Engineer: A methionine on the target lies against both binder helices. What are the proteins?

Analyst: The target is a CobQ/CobB/MinD/ParA nucleotide binding domain-containing protein from Candidatus Coproplasma, and the binder is a 63-residue minibinder. All structures and outcomes here are computed, not measured.

Engineer: The target sequence is: MAKKIFFTSSKGGAGATTVAAGTAFALSDSGERTLIVDGDNLSACALNVCGCGGMQVFTAEDYKNGICRAKQTVVQHPKYKNLYIMPTLNCSDEKAVLSAVSEVAGLFDFVLCDNAARAACGQAVIVTEPYTPSVKAADAKIAALRDGGMHIGGVIINKANGGLILSGKTGYPEDIARMLNAPLLAAVPEDLDLTLGQWRAYSMRYFKIIAARLKGKNVKLPHIEAGYTGAGGYFRRRLREKV

The starting binder is: MLSEEERERLRRRVERYLRRVRRQALDEMLQMPDPQDANAKMKKYLRLQDRVRENFKRQVELN

Folding the sequences together gives this model.
């Protein structure tokens, strides 16, 4: 039976689509058949972030109109053979999307619903930045989801900055999760390559940790600030900051 | 000794109180221009949360 997980951002720009995509890459690479449901009806953001733009033949609207089966709306990733994407471009009908997800979910180990198909999901993962406006928005979103009966699987502190943590300008990821009264699933450092759409090996380290923890493994979370201490940390920081 | 239902009801009351205090703390943090002050406010809230939850455990587990 597929684990269906609702991914959502605390606010716009927090990076839930990027985190869902990276997690799906890691799950797929580890052998888990993984579906991303792309909730962006306007731009197919998750489809494009995954590098699959333009690959859909039958649309969610075609499925809604009885032209095709739900399986035919699903795009298989050309390199990550266990990764699949279901776009919802030009189809804002939640019932049709839920129906399509229900039809195909049995084919997958994981279904990551990127701001879509919330009612199909057994848990939510909230992606937030470590800054007060984002954390306040995360608190409100967690409360609303819990009031609606959703289990909170955890929070991901995205775009964490080790220098800001050490200087006391942002909280440690574990403290932010404690304030939000939710498990810390992971922290992901701010990463210019991810912002530019590049999935480098060091970026993937953090998504592999998220994937392992979603699989139920007790993987230790790295400390984001650790790269900012000692001589080696100083050198790595200067290279990353100049690039 | 309190029943499991009574313990759960009291736990929910405590968590509703903490939810309200948390929301107020976040509102105050948002109004602080110095991010180090906002972070200190968060740490103060976490100390309160710890004290409240530890006191609940002590009172409910001892009774």
């Amino acid at each position: 039976m597929a684990k269906k997980i609702f991914f959502t951002s605390s606010k716009g720009g927090a990076g839930a689509t990027t985190v869902a995509a990276g997690t799906a890459f890691a799950l797929s690479d580890s052998g888990e058949r993984t579906l991303i449901v792309d909730g962006d009806n306007l731009s197919a953001c998750a489809l494009n972030v995954c590098g699959c733009g333009g690959m859909q033949v039958f649309t969610a609207e075609d499925y809604k109109n009885g032209i095709c089966r739900a399986k035919q709306t699903v795009v298989q990733h050309p390199k990550y053979k266990n990764l699949y994407i279901m776009p919802t471009l030009n189809c804002s009908d939640e019932k049709a999307v839920l129906s399509a997800v229900s039809e195909v979910a049995g084919l997958f180990d994981f279904v990551l619903c990127d701001n879509a198909a919330r009612a199909a999901c057994g848990q939510a993962v909230i992606v937030t930045e470590p800054y007060t406006p984002s954390v306040k928005a995360a608190d409100a979103k967690i409360a609303a989801l819990r009031d609606g009966g959703m289990h909170i699987g955890g929070v991901i502190i995205n775009k964490a900055n080790g220098g800001l943590i050490l200087s006391g300008k942002t909280g440690y990821p574990e403290d932010i999760a404690r304030m939000l009264n939710a498990p810390l699933l992971a922290a992901v450092p701010e990463d210019l390559d991810l912002t530019l759409g590049q999935w480098r090996a060091y970026s993937m380290r953090y998504f592999k940790i998220i994937a392992a923890r979603l699989k139920g493994k007790n993987v230790k979370l790295p400390h984001i600030e650790a790269g900012y201490t000692g001589a080696g940390g100083y050198f790595r920081r200067r290279l990353r900051e100049k690039v | 000794m309190l029943s499991e239902e009574e313990r759960e009801r009291l736990r929910r009351r405590v968590e509703r109180y903490l939810r309200r205090v948390r929301r107020q703390a976040l509102d105050e943090m948002l109004q602080m221009p110095d991010p180090q002050d906002a972070n200190a406010k968060m740490k103060k809230y976490l100390r309160l949360q710890d004290r409240v939850r530890e006191n609940f455990k002590r009172q409910v587990e001892l009774n």

So the methionine is M179. The first candidate carries L30→Y and R53→N. Binder L30 touches target T132, P133 and K136, while R53 hydrogen-bonds to target N181. Does this enhance binding?

Analyst: No, predicted binding is about the same. Y30 keeps P133 and K136, and N53 makes no lasting contact, so the N181 bond seems dispensable.

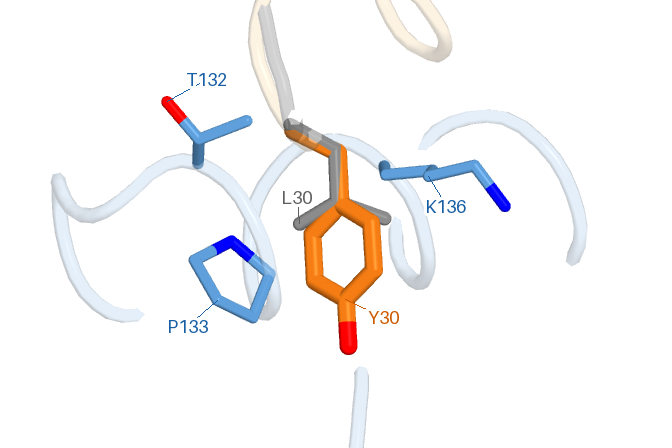
L30→Y beside T132, P133 and K136, with the old side chain gray, the new one orange and target residues blue. In every panel, a dashed line is a polar contact in that particular model; the text goes by what most predictions agree on, which may be fewer bonds.

Engineer: How would A38→L with L46→I change engagement? In the second helix, A38 grazes T132, and L46 rests against D175, R178 and M179.

Analyst: It weakens predicted engagement. I46 keeps those neighbours, and L38 only skims T132, G168 and K169. Binder K43 gains a salt bridge to D175, but Q36 and N39 lose hydrogen bonds to the S167 and G168 backbone, perhaps because the bulkier L38 crowds that region.

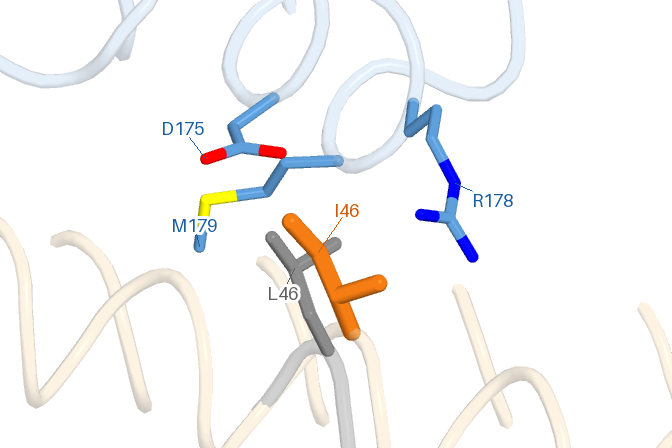
L46→I beside D175, R178 and M179.

Engineer: Take L26→A with R53→N. First-helix L26 nestles against K136, D139 and M179, and R53 bonds to N181. Does this retain, exceed or fall short of the best design so far?

Analyst: It falls far short, with no reliable complex predicted. Since R53→N was tolerated earlier, the likely cause is losing leucine's nonpolar fit at the centre of the site.

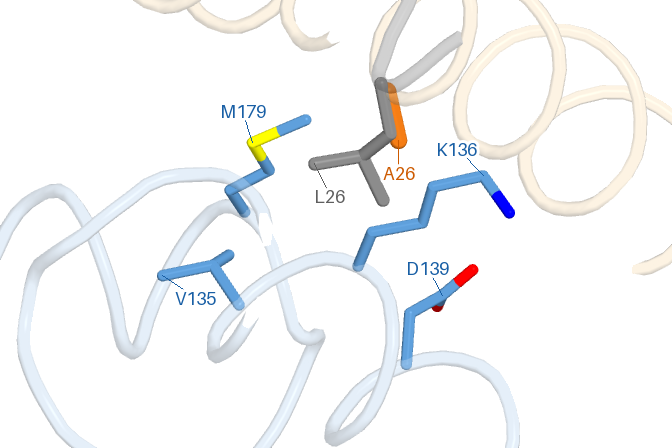
L26→A near V135, K136, D139 and M179.

Engineer: Would R19→Q, P33→G, Q36→G and Y45→F hold the target more firmly? R19 pairs with D147, loop residue P33 has no regular partner, Q36 contacts S167 and K169, and Y45 touches M179.

Analyst: No, about as firmly in the model. Q19 and G36 make only glancing contacts, M29 leaves M179, and Q49 loses its bond to R178. F45 still meets M179, suggesting the hydroxyl is unnecessary.

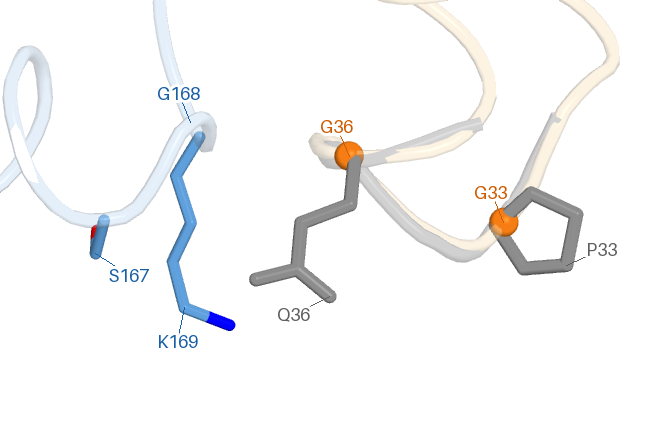
Q36→G and P33→G, with S167, G168 and K169.

Engineer: Are R19→A, L26→V, L46→F and D50→G favourable? R19 and D50 form salt bridges with D147 and R178, and both leucines touch M179.

Analyst: No, strongly unfavourable: the prediction finds no convincing placement. Reshaping both leucines may spoil the fit around M179, though the lost charges could contribute.

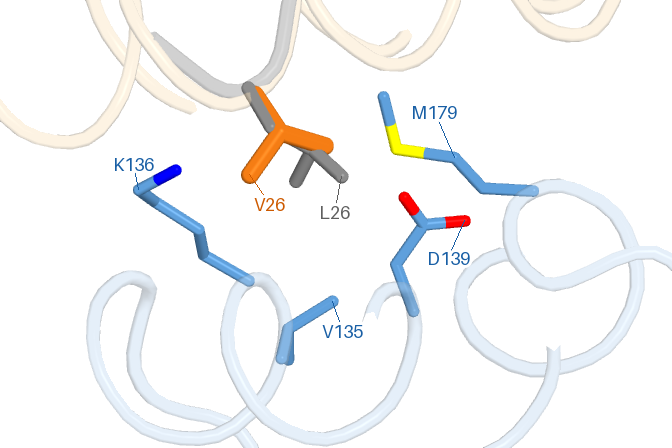
L26→V laid onto the earlier design's pose, near V135, K136, D139 and M179.

Engineer: Stronger or weaker with L26→E, Q36→V, Y45→R and R53→V? L26 and Y45 flank M179, while Q36 and R53 bond to S167 and N181.

Analyst: Predicted to be much weaker, without a dependable binding mode. Charges beside nonpolar M179 are plausibly costly, and E26 would also face acidic D139.

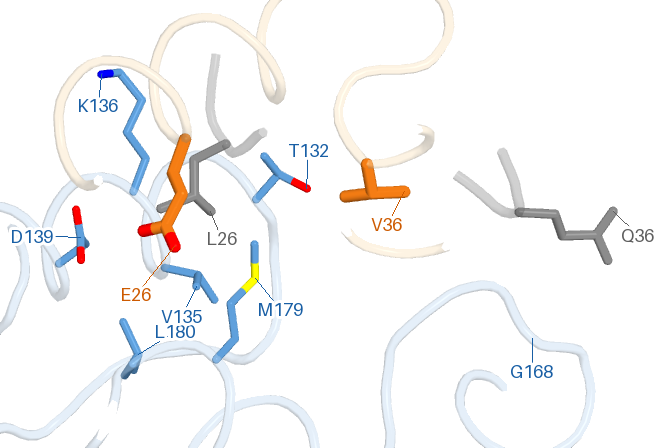
L26→E and Q36→V laid onto the earlier design's pose, near K136, D139, G168 and M179.

Engineer: Do A38→Q and N39→I enhance binding? A38 grazes T132, and N39 hydrogen-bonds to the backbone of G168 and G171.

Analyst: Yes, they enhance predicted binding, and both carry forward in the best design so far. Q38 hydrogen-bonds to T132, which neither alanine's nor leucine's side chain can do. I39 lies along K169, T170 and G171, where glycine leaves the backbone accessible. Either mutation could be responsible.

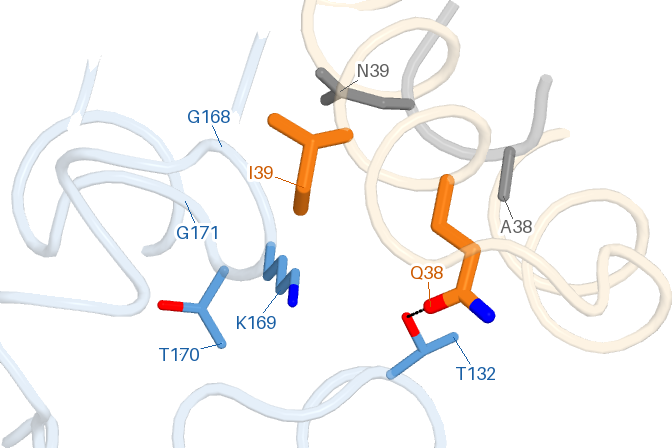
N39→I and A38→Q, with T132 and G168 through G171.

Engineer: How would R19→Y, I39→H, L46→W and D50→Q change engagement? R19 and D50 bridge to D147 and R178, I39 covers the target loop, and L46 adjoins M179.

Analyst: Predicted engagement weakens sharply, leaving no trustworthy arrangement. Tryptophan may be too large at 46, but the other mutations cloud that inference.

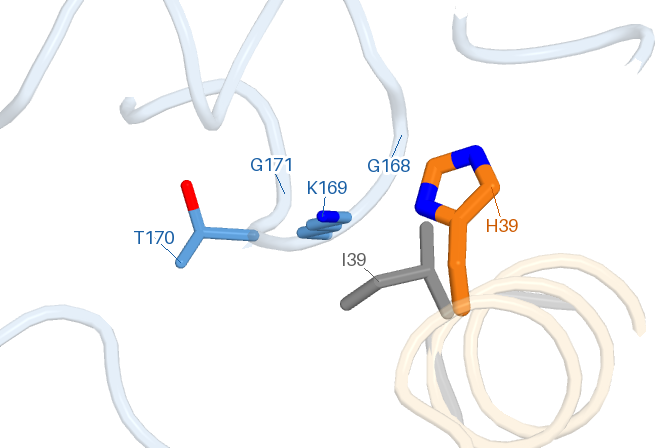
I39→H laid onto the earlier design's pose, beside G168 through G171.

Engineer: Where do R19→Q and Y45→F stand against the best design so far? R19 pairs with D147, and Y45 touches M179.

Analyst: They retain its predicted binding. F45 keeps M179, and Q19 just brushes D139. Binder R22 trades its D139 salt bridge for contact with N181, while M29 and Q49 again lose their M179 and R178 contacts. The contacts don't explain why this costs so little.

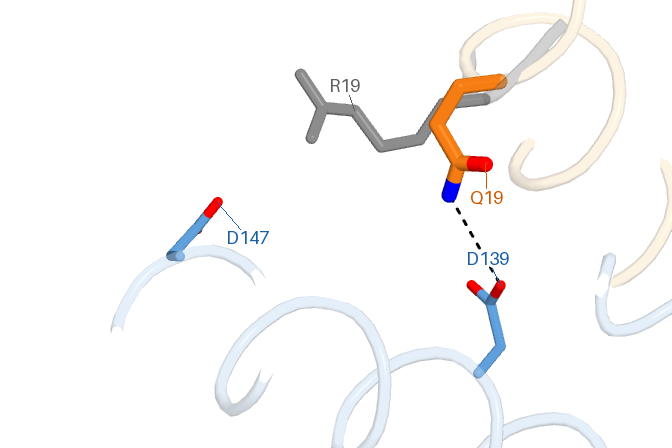
R19→Q with D139 and D147.

Engineer: Would L30→A, I39→N, Y45→F and Q49→A hold more firmly? L30 meets T132, P133 and K136, I39 the loop, and Y45 M179. Q49 bonds to the R178 backbone.

Analyst: No, the modelled hold is similar. A30 makes only faint contact, F45 stays on M179, and N39 regains the G168 bond. Positions 49 and 53 both let go, suggesting these edge hydrogen bonds add little.

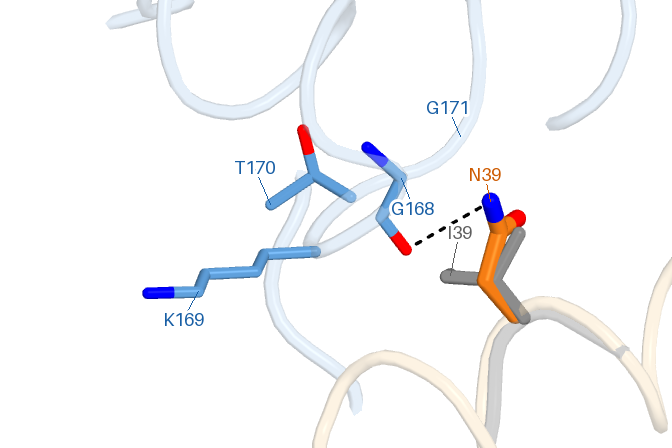
I39→N beside G168 through G171.

Engineer: Are R22→H, R23→Q, L26→V and L46→Y favourable? R22 bridges to D139 and joins both leucines against M179. R23 has no consistent contact.

Analyst: No, highly unfavourable by prediction, with no credible docking. The side chains surrounding M179 probably no longer fit it, though no single mutation can be blamed.

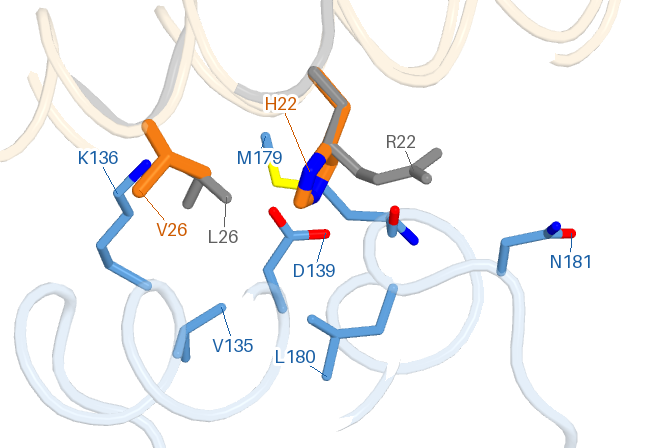
L26→V and R22→H laid onto the earlier design's pose, near K136, D139 and M179.

Engineer: Stronger or weaker with D27→S, L30→Y, I39→V and Q49→W? D27 pairs with K136, L30 also touches K136, I39 lines the loop, and Q49 bonds to R178.

Analyst: Neither; predicted binding is about equal. V39 spans G168 through G171, and Y30 meets P133 and K136. S27 and W49 only graze their partners, and R53 releases N181. Valine seems an adequate substitute for isoleucine here.

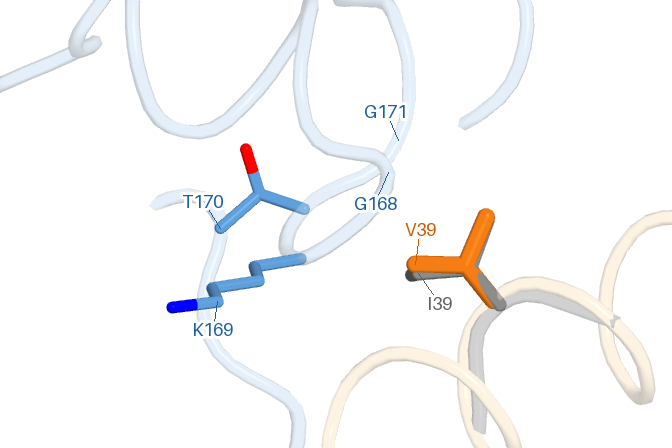
I39→V beside G168 through G171.

Engineer: Do L26→R, P35→R, Q36→G and I39→V enhance binding? L26 sits between K136, D139 and M179, P35 and I39 touch K169, and Q36 bonds to S167.

Analyst: No, predicted binding drops steeply, and no position on the target is well supported. G36 and V39 were tolerated before, which points to the arginines. Each would approach a lysine, and R26 also removes the central leucine.

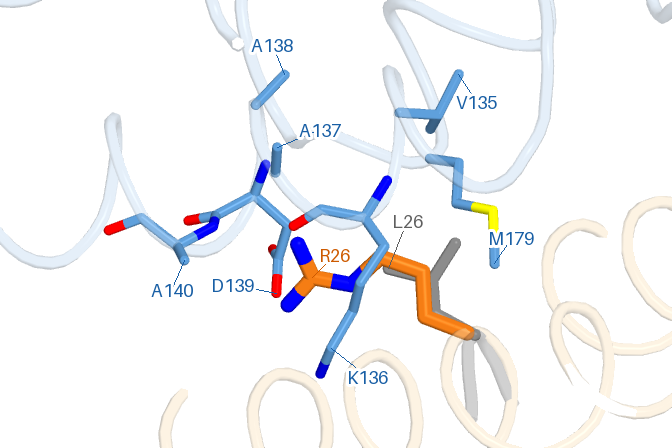
L26→R laid onto the earlier design's pose, near K136, D139 and M179.

Engineer: How would I39→N, A40→E, L46→I and Q49→A change engagement? I39 lies on the loop, A40 has no regular partner, L46 meets D175, R178 and M179, and Q49 bonds to R178.

Analyst: Predicted engagement is essentially unchanged. N39 bonds to G168, E40 and A49 stay free, and I46 keeps leucine's neighbours. That hints that A38→L, rather than L46→I, caused the earlier decline.

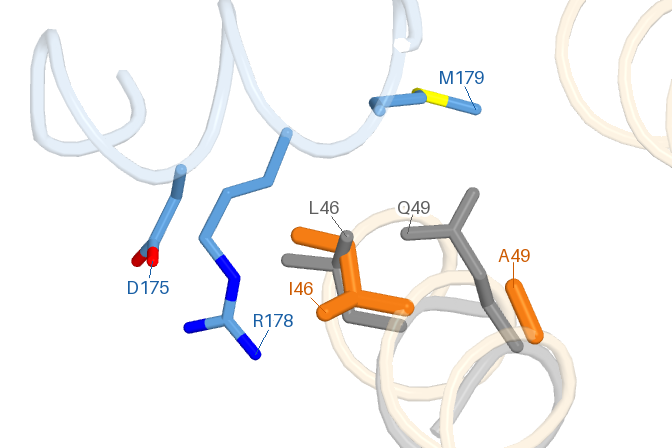
L46→I and Q49→A beside D175, R178 and M179.

Engineer: How do R22→A, D27→V, Q38→M and I39→M compare with the best design so far? R22 and D27 bridge to D139 and K136, Q38 bonds to T132, and I39 covers the loop.

Analyst: They fall far short, and the predicted complex is too uncertain to read. Removing these polar links together, plus R22's contact with M179, may be too much.

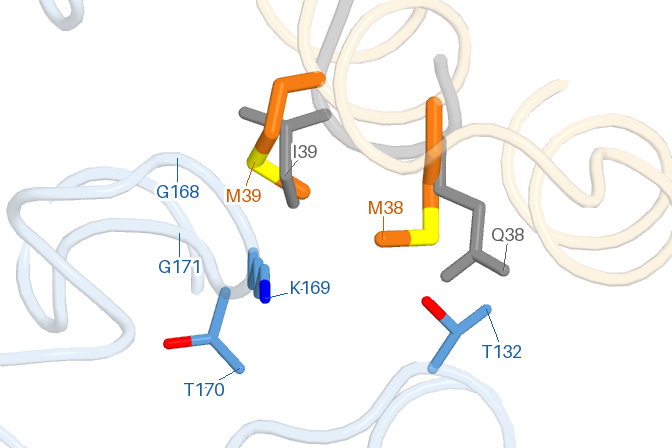
I39→M and Q38→M, with T132 and G168 through G171.

Engineer: Would L30→E, L46→I, R53→D and Q59→Y hold more firmly? L30 touches T132, P133 and K136, L46 adjoins M179, R53 bonds to N181, and Q59 has no lasting contact.

Analyst: Yes, more firmly in the prediction, and all are kept. E30 forms a salt bridge with K136, I46 preserves its contacts, and R19 gains contact with A143. Neither D53 nor Y59 engages the target steadily. The new charge pair is a plausible cause, but it is never tested alone.

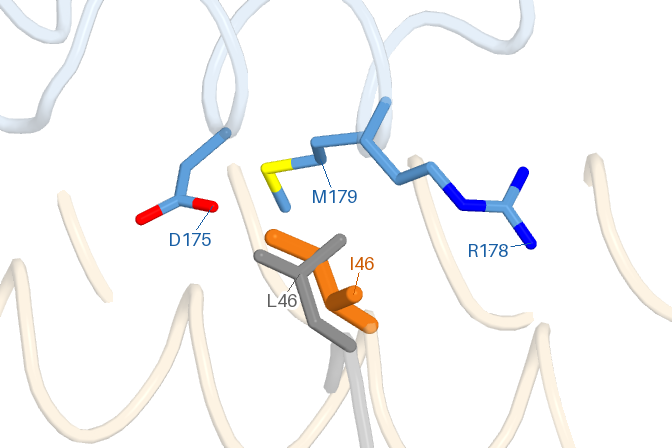
L46→I beside D175, R178 and M179.

Engineer: Which design is best overall?

Analyst: That one, combining L30→E, A38→Q, N39→I, L46→I, R53→D and Q59→Y. It is predicted to bind far better than the start, with a confidently modelled interface.

Its sequence is: MLSEEERERLRRRVERYLRRVRRQALDEMEQMPDPQDQIAKMKKYIRLQDRVDENFKRYVELN

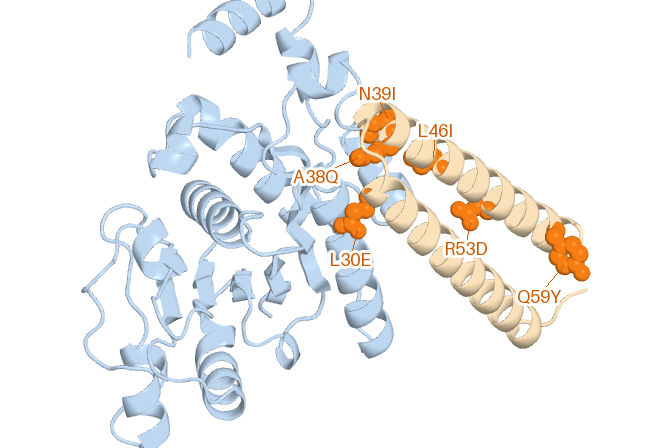
The whole final complex, with the target pale blue, the binder pale orange and side chains differing from the start as orange spheres.

Engineer: What does this target want from a binder?

Analyst: The predictions favor a close nonpolar fit around target M179: leucine at binder position 26, leucine or isoleucine at 46, and tyrosine or phenylalanine at 45, alongside the unvaried M29 and M42. Around that, they favor complementary charges, with R22 facing D139, D27 and E30 facing K136, and D50 facing R178. Glutamine at 38 suits T132, while 39 accepts isoleucine, valine or asparagine against the loop. Positions 19, 49 and 53 are more forgiving.

Above all, avoid replacing L26. Aromatics at 46 and substitutions at 22 or 50 also accompany large predicted losses, though always alongside other mutations.